We started from a 78-residue helical minibinder, set against a DUF302 domain-containing protein from Planotetraspora.

The target sequence: MSDLEKRISAYGHAETVRRLEQEIGSRGATIYGRVDHAANAVSAGMRMPPTVVLIFGNPRGGTLIMQSAPAAAYDLPLRVLVREAGPEVLVEYRRPELLAAAFGLTAEAVAPLHVIDEIVLAATAPPSPEGRD

The starting design: SDEEREYAREEARILMEQFKERLEELRREGASREELRFIVEAFKRRIAETEDPEERRELRRLMRENRDEIEAIIRAAQ

Here is the predicted structure of the unmutated complex.
Amino acid sequence: MSDLEKRISAYGHAETVRRLEQEIGSRGATIYGRVDHAANAVSAGMRMPPTVVLIFGNPRGGTLIMQSAPAAAYDLPLRVLVREAGPEVLVEYRRPELLAAAFGLTAEAVAPLHVIDEIVLAATAPPSPEGRD
Amino acid sequence: SDEEREYAREEARILMEQFKERLEELRREGASREELRFIVEAFKRRIAETEDPEERRELRRLMRENRDEIEAIIRAAQ
Repeated sequence: MSDLEKRISAYGHAETVRRLEQEIGSRGATIYGRVDHAANAVSAGMRMPPTVVLIFGNPRGGTLIMQSAPAAAYDLPLRVLVREAGPEVLVEYRRPELLAAAFGLTAEAVAPLHVIDEIVLAATAPPSPEGRD
Repeated sequence: SDEEREYAREEARILMEQFKERLEELRREGASREELRFIVEAFKRRIAETEDPEERRELRRLMRENRDEIEAIIRAAQ
């Protein structure tokens, strides 16, 4: 059903979003937008669980991909979804391999997009054990 | 109000039951003890982040009340 990679966060929804923004920024990427679906639902007189999409990327890598496959602009820049699902906070995103397959790109062309794996892992991981650093 | 407080407590009870069901589901799917403890600690952090103080208090109470059941699920994991 879903082609989204999924991780259970060690943190609540708001903290998970904050940590993602921190990891994106620490790696020099730009946050182009945020979509807060739950807030939008409230503005329509409706309710849903906390659900945020962060839209972010690096223009250089994105531009190189789009120069090679212009239609890939439909699926760029990268997006990460953070949502409450019952007792869990989930972080979901599309794997770069699926972008490659969809637009006929090589693994090399999308390799820089794998930074999303590192960002999500760092943002969702529990605190480090004492005595490691 | 009393009605708002009771609503918050009912929301907490629903969430706690969903949590126990999810934890058992993960155990049945082969989650390790370490993986299940991750889920428990994540849930505790989410409880601490709960804005409604009545819901937060009730969730903390329910965590204590269900401690033995949660530990039994973890111990049953491989």

Every structure here, and every gain or loss in binding, was predicted by computation and never confirmed by measurement.

The binder met the target with two helices. From the first, L15, F19 and R22 gathered around the target's loop residue P87, with R22 also pairing with target E88. Along the second, F38, I39 and A42 covered the target's I8 to A10, while F43 and R46 reached the P87 loop. Farther along, binder R45 and E49 hydrogen-bonded to the target backbone at A10 and G12.

## Round 1: A42S and R45N

Binder A42 rested on target A10, while R45 bonded to the A10 backbone and lay against target Y11 and P127. With A42S and R45N, the binder ranked below the starting design in predicted binding. N45 kept the hydrogen bond and S42 added one to target S9, but the Y11 and P127 contacts went, probably because asparagine was too short.

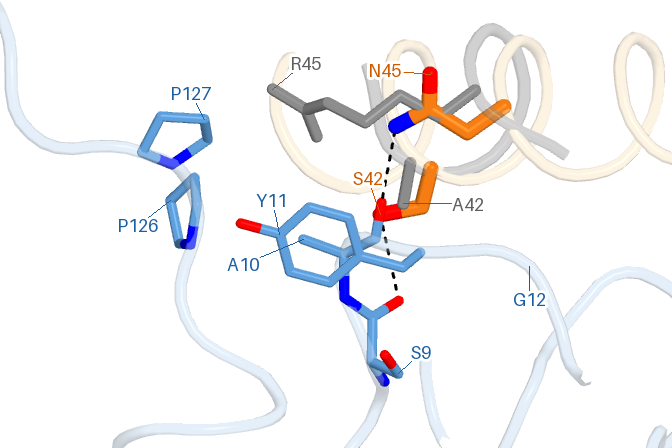
A42S and R45N, with old side chains in gray, new ones in orange and target residues, including S9, A10, Y11 and P127, in blue. Throughout, dashed lines are the polar contacts of just the one model drawn; the discussion ignores those that don't recur across predictions.

## Round 2: F38Y and E49D

F38Y added a hydroxyl to the ring covering target I8, S9, A10 and P126, and E49D shortened the acid at target G12. The target was predicted to find this a far looser partner. No reliable bound arrangement emerged, so contacts could not tell us why.

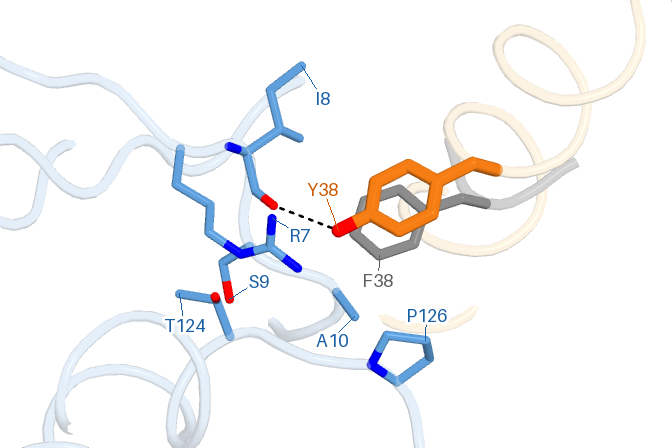
F38Y beside target I8, S9, A10 and P126.

## Round 3: R22Y and R46Y

Binder R22 formed a salt bridge with target E88. R46 formed one with target E84 and bonded to the backbone of G86 and P87. So here was the deal with tyrosine at both positions: predicted binding was much worse. The variant could not be placed with confidence, plausibly because tyrosine offered those acids no positive charge.

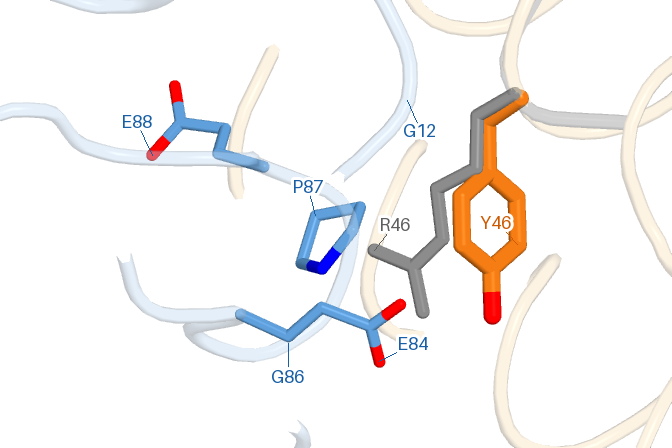
R46Y laid onto the earlier pose, near target E84, G86 and P87.

## Round 4: E17R and I39R

Binder E17 had no lasting contact with the target, and I39 leaned on target I8. What E17R and I39R produced was tighter predicted binding, and this became the working design. R39 still touched I8 and added a salt bridge to target E88, while R17 stayed free. The bridge was the likelier explanation, although the substitutions were not separated.

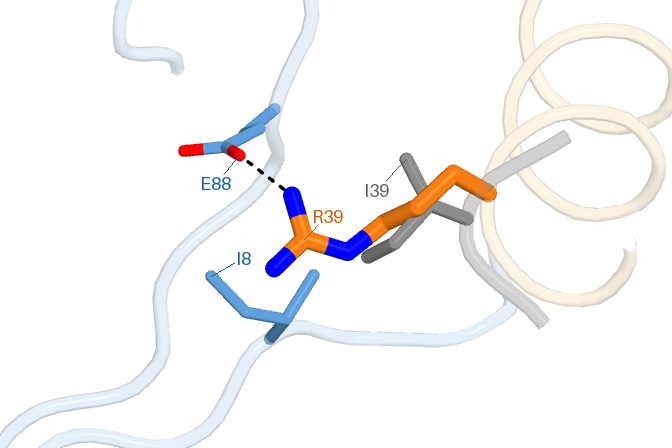
I39R with target I8 and E88.

## Round 5: F19N and R46F

Binder F19 sat against target P87, and R46 held target E84 and the nearby loop backbone. With F19N and R46F, predicted binding fell far below that of the working design, and the binder's position was uncertain. Losing a nonpolar partner for the proline, or arginine's charge and hydrogen bonds, could each have contributed.

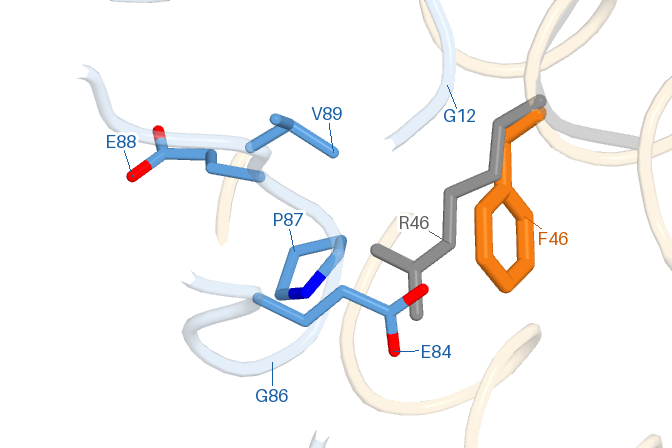
R46F superimposed on the earlier pose, by target E84, G86 and P87.

## Round 6: Q18V and E49Y

Binder Q18 only grazed target G86 and P87, whereas E49 bonded to target G12 and touched E15. With Q18V and E49Y built in, the target was expected to find a much looser partner. There was no trustworthy complex to inspect, but a bulky neutral ring may have suited that backbone site poorly.

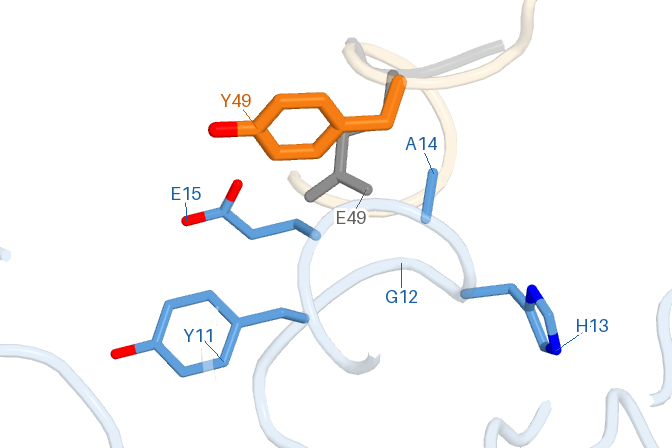
E49Y laid onto the earlier pose, beside target Y11 through E15.

## Round 7: R45G and R60E

R45G removed the side chain that met target A10, Y11 and P127, and R60E reversed a third-helix charge with no steady target contact. The verdict on this variant was weaker predicted binding. G45 merely brushed target G12, binder R46 lost its bond to target P87, and binder E49 shifted its bonding to target H13 and A14. Losing R45's reach seemed the likeliest cost.

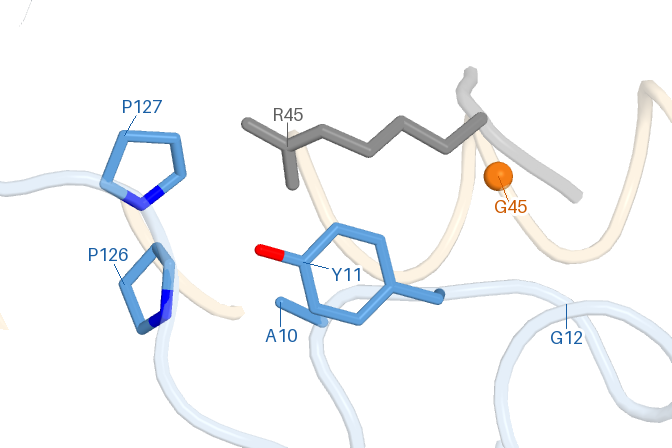
R45G near target A10, Y11, G12 and P127.

## Round 8: R39L and E49D

Binder R39 engaged target I8 and E88, and E49 engaged target G12 and E15. R39L and E49D left predicted binding about the same, so the working design stood. L39 kept I8 without the salt bridge, and D49 bonded to the backbone of target E15. Apparently a shorter acid could serve, which cast some suspicion on F38Y in round 2.

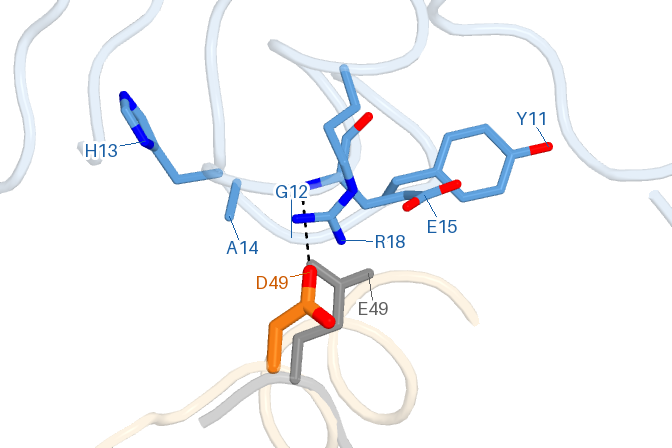
E49D beside target G12, H13, A14 and E15.

## Round 9: F19L and R39I

F19L trimmed the side chain against target P87, and R39I reversed the substitution that had bridged to target E88. The binder now ranked above the working design in predicted binding, and both changes were carried forward. L19 still met P87, I39 only skimmed E88, and binder F38 regained a contact with target S9. Perhaps leucine fitted the proline better, but the contacts did not clearly explain the gain.

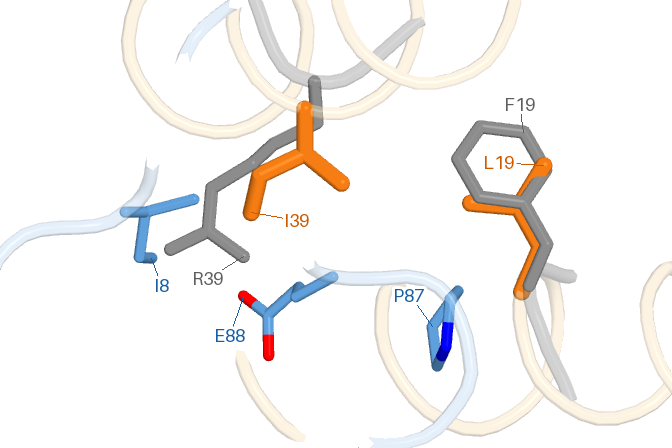
F19L and R39I with target I8, P87 and E88.

## Round 10: R45F and E49M

Binder R45 and E49 hydrogen-bonded to the backbone of target A10 and G12, respectively. Given R45F and E49M, the target was predicted to hold its partner far more loosely. No dependable binding mode appeared, conceivably because neither nonpolar side chain could reproduce those bonds.

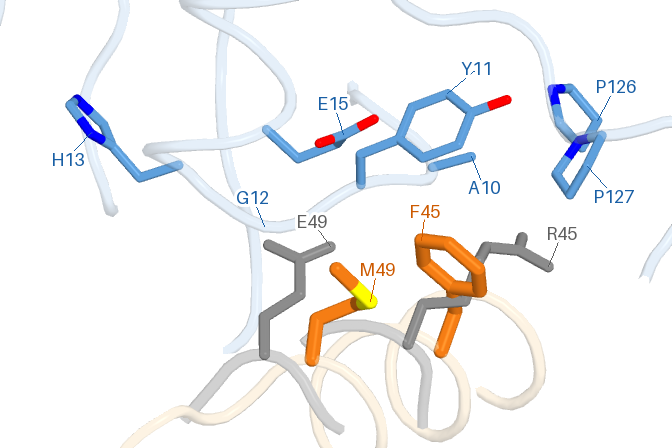
R45F and E49M near target A10, Y11, G12 and E15.

## Round 11: I39R and A48P

Binder I39 was hardly touching target E88, and A48 had no steady partner on the target. The story with I39R and A48P was better predicted binding, and both entered the working design. R39 recovered target I8 and the E88 bridge, while binder E49 traded its bond at target G12 for the backbone of H13 and A14.

Those residues began a target helix, where exposed backbone NH groups generally welcome an acid. Proline may have nudged its neighbour into place, though its share of the gain was not isolated, and a similar shift had accompanied a loss in round 7.

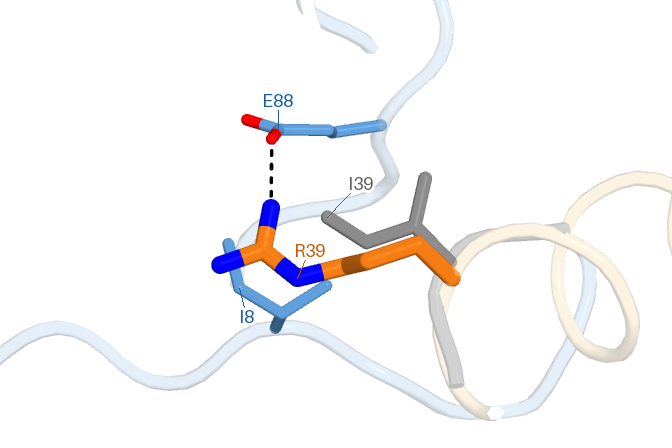
I39R alongside target I8 and E88.

## Round 12: L19M and R22A

Binder L19 and R22 both lay on target P87, with R22 also bridging to E88. What L19M and R22A produced was weaker computed binding. M19 kept its contact, but A22 scarcely reached P87 and could form no bridge, making it the likelier cause.

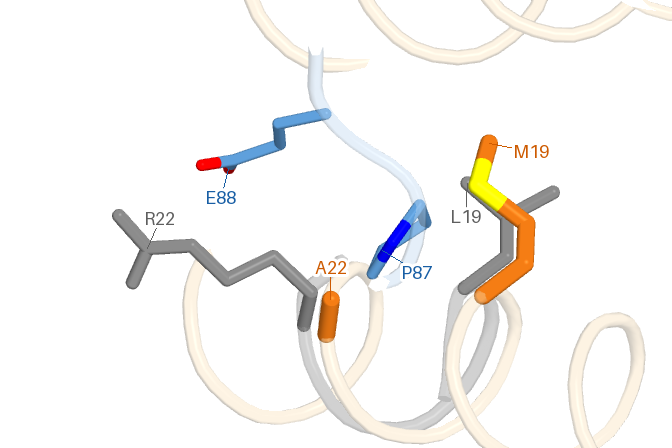
L19M and R22A with target P87 and E88.

## Round 13: R39M and E49F

Binder R39 paired with target E88, and E49 bonded to the target backbone from H13 to E15. With R39M and E49F, the binder ranked far below the working design in predicted affinity. M39 touched E88 without a bridge, and F49 found no stable contact. Since losing that bridge had been tolerated before, losing the acid probably mattered more.

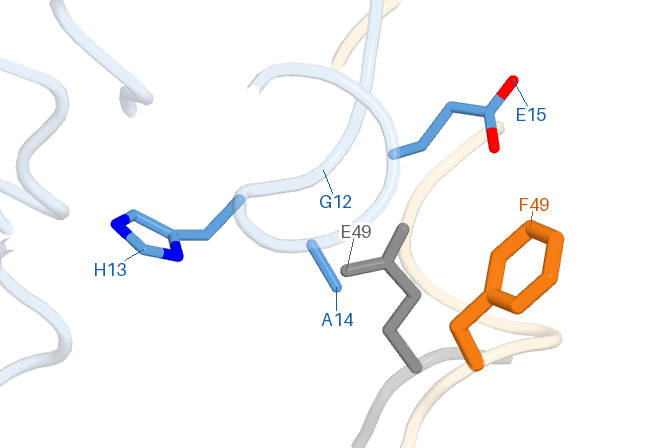
E49F near target G12 through E15.

## Round 14: L19Y and R45Y

Binder L19 met target P87, and R45 spanned target A10, Y11 and P127. With tyrosine at both positions, the target was expected to find a far looser partner. The binder's placement was unresolved, leaving the cause open, although every replacement of R45 so far had accompanied a loss.

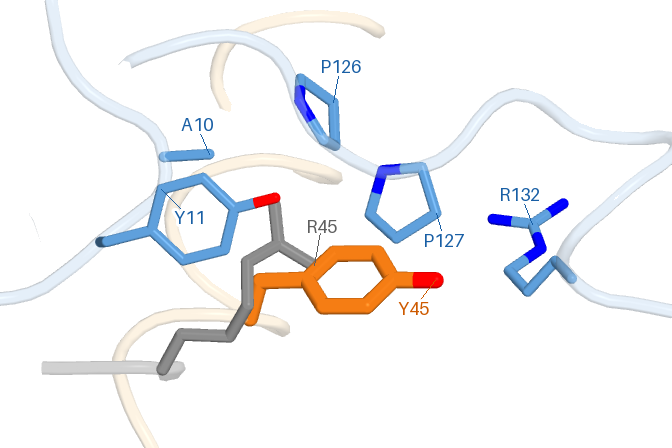
R45Y among target A10, Y11, P126 and P127.

## Round 15: L19M and R39T

L19M again altered the contact with target P87, and R39T shortened the side chain reaching target I8 and E88. Here the answer was much worse predicted binding. M19 stayed on P87, while T39 lost I8 and only grazed E88. Isoleucine had done just as little there in round 9's improved design, so those lost contacts hardly explained the whole drop.

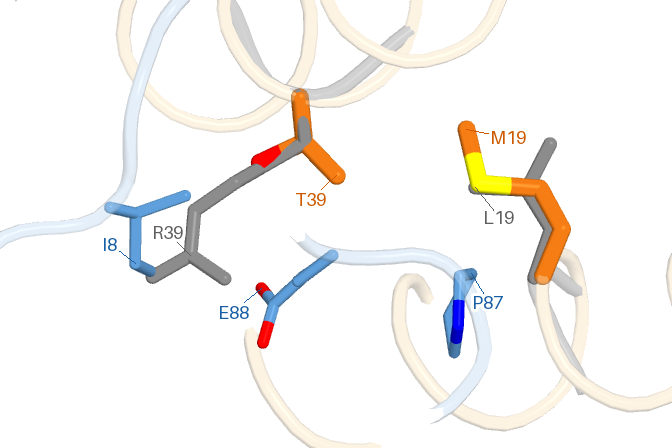
L19M and R39T beside target I8, P87 and E88.

## Round 16: F38L and A42W

Binder F38 covered target I8, A10 and P126, with little A42 next to it on A10. F38L and A42W together gave far weaker modelled binding. W42 took over that patch, L38 lost steady contact, and binder R45 and R46 lost target Y11 and G12, respectively. The large ring may have wedged the helix away.

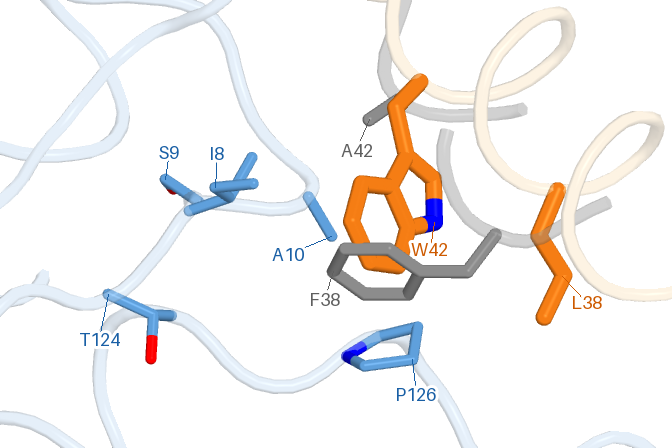
F38L and A42W with target I8, S9, A10 and P126.

## Round 17: R39Q and A42I

R39Q removed the charge facing target E88, and A42I enlarged the residue on target A10. This binder ranked far beneath the working design in predicted binding. It had no convincing docked position, so crowding by the branched isoleucine remained only a guess.

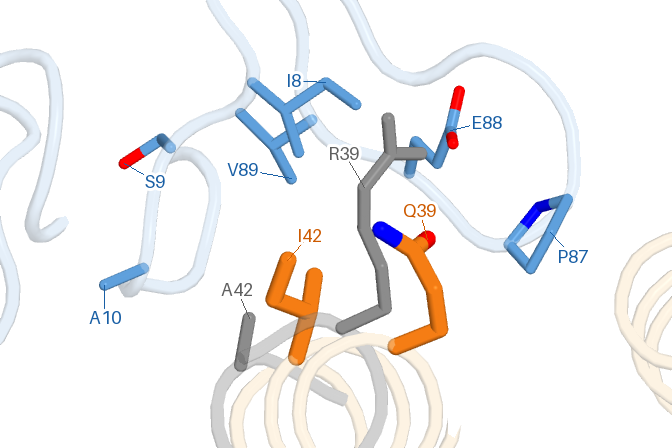
R39Q and A42I near target I8, A10 and E88.

## Round 18: R39K and A42M

At the same sites, R39K kept a positive charge opposite target E88, and A42M lengthened the side chain on target A10. The target was predicted to find this a much looser partner too. No clear complex emerged, but a loss with the charge preserved again suggested limited room at binder position 42.

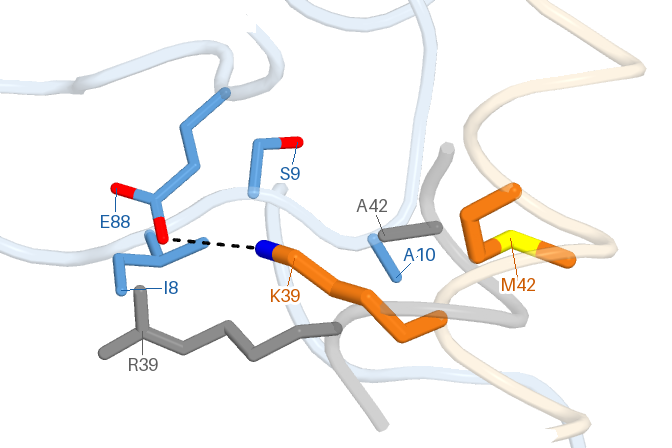
R39K and A42M by target I8, S9, A10 and E88.

## Round 19: R22D and R39Y

Binder R22 and R39 both formed salt bridges with target E88. The upshot of R22D and R39Y was far worse predicted binding, with no secure placement. Removing both positive charges and setting an acid near E88 plausibly turned attraction into repulsion.

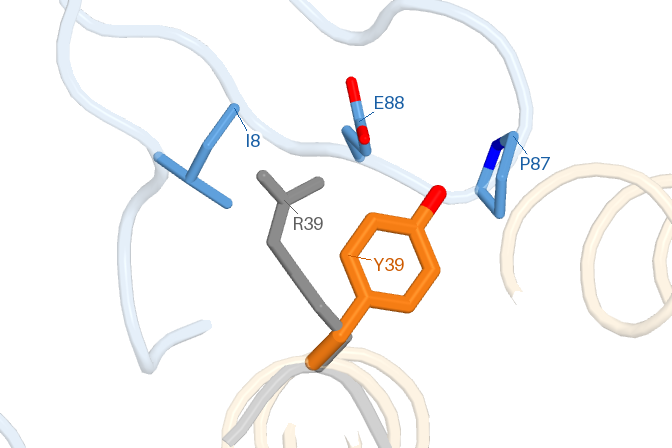
R39Y laid onto the earlier pose, near target I8, P87 and E88.

## What the target wanted

The best design came from round 11. It carried E17R, F19L, I39R and A48P, had a confidently modelled interface, and ranked far above the start in predicted binding.

Its sequence: SDEEREYAREEARILMRQLKERLEELRREGASREELRFRVEAFKRRIPETEDPEERRELRRLMRENRDEIEAIIRAAQ

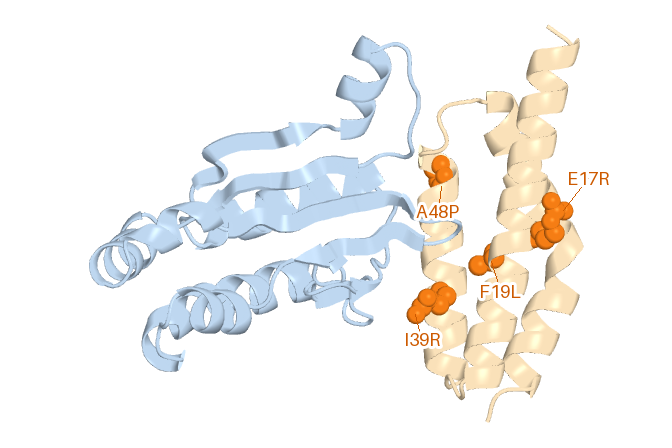
The final complex, with the target pale blue, the binder pale orange and side chains changed from the start as orange spheres.

Because substitutions always came in pairs, lessons about single positions remained inferences. Around target P87, the predictions favored nonpolar packing from binder L15, L19 and F43. Opposite target E84 and E88, they favored arginines at binder positions 46 and 22. Arginine also served at 39, although leucine and isoleucine were accommodated in some combinations.

Over the target's I8 to Y11, they favored phenylalanine at binder position 38, a small alanine at 42, and an arginine at 45 long enough to both bond and pack. At the start of the target helix, they favored an acid at binder position 49, bonding to the backbone. The changes to avoid, by these predictions, were bulk at 42, aromatic or nonpolar replacements at 45, 46 and 49, and loss of the positive charge at 22.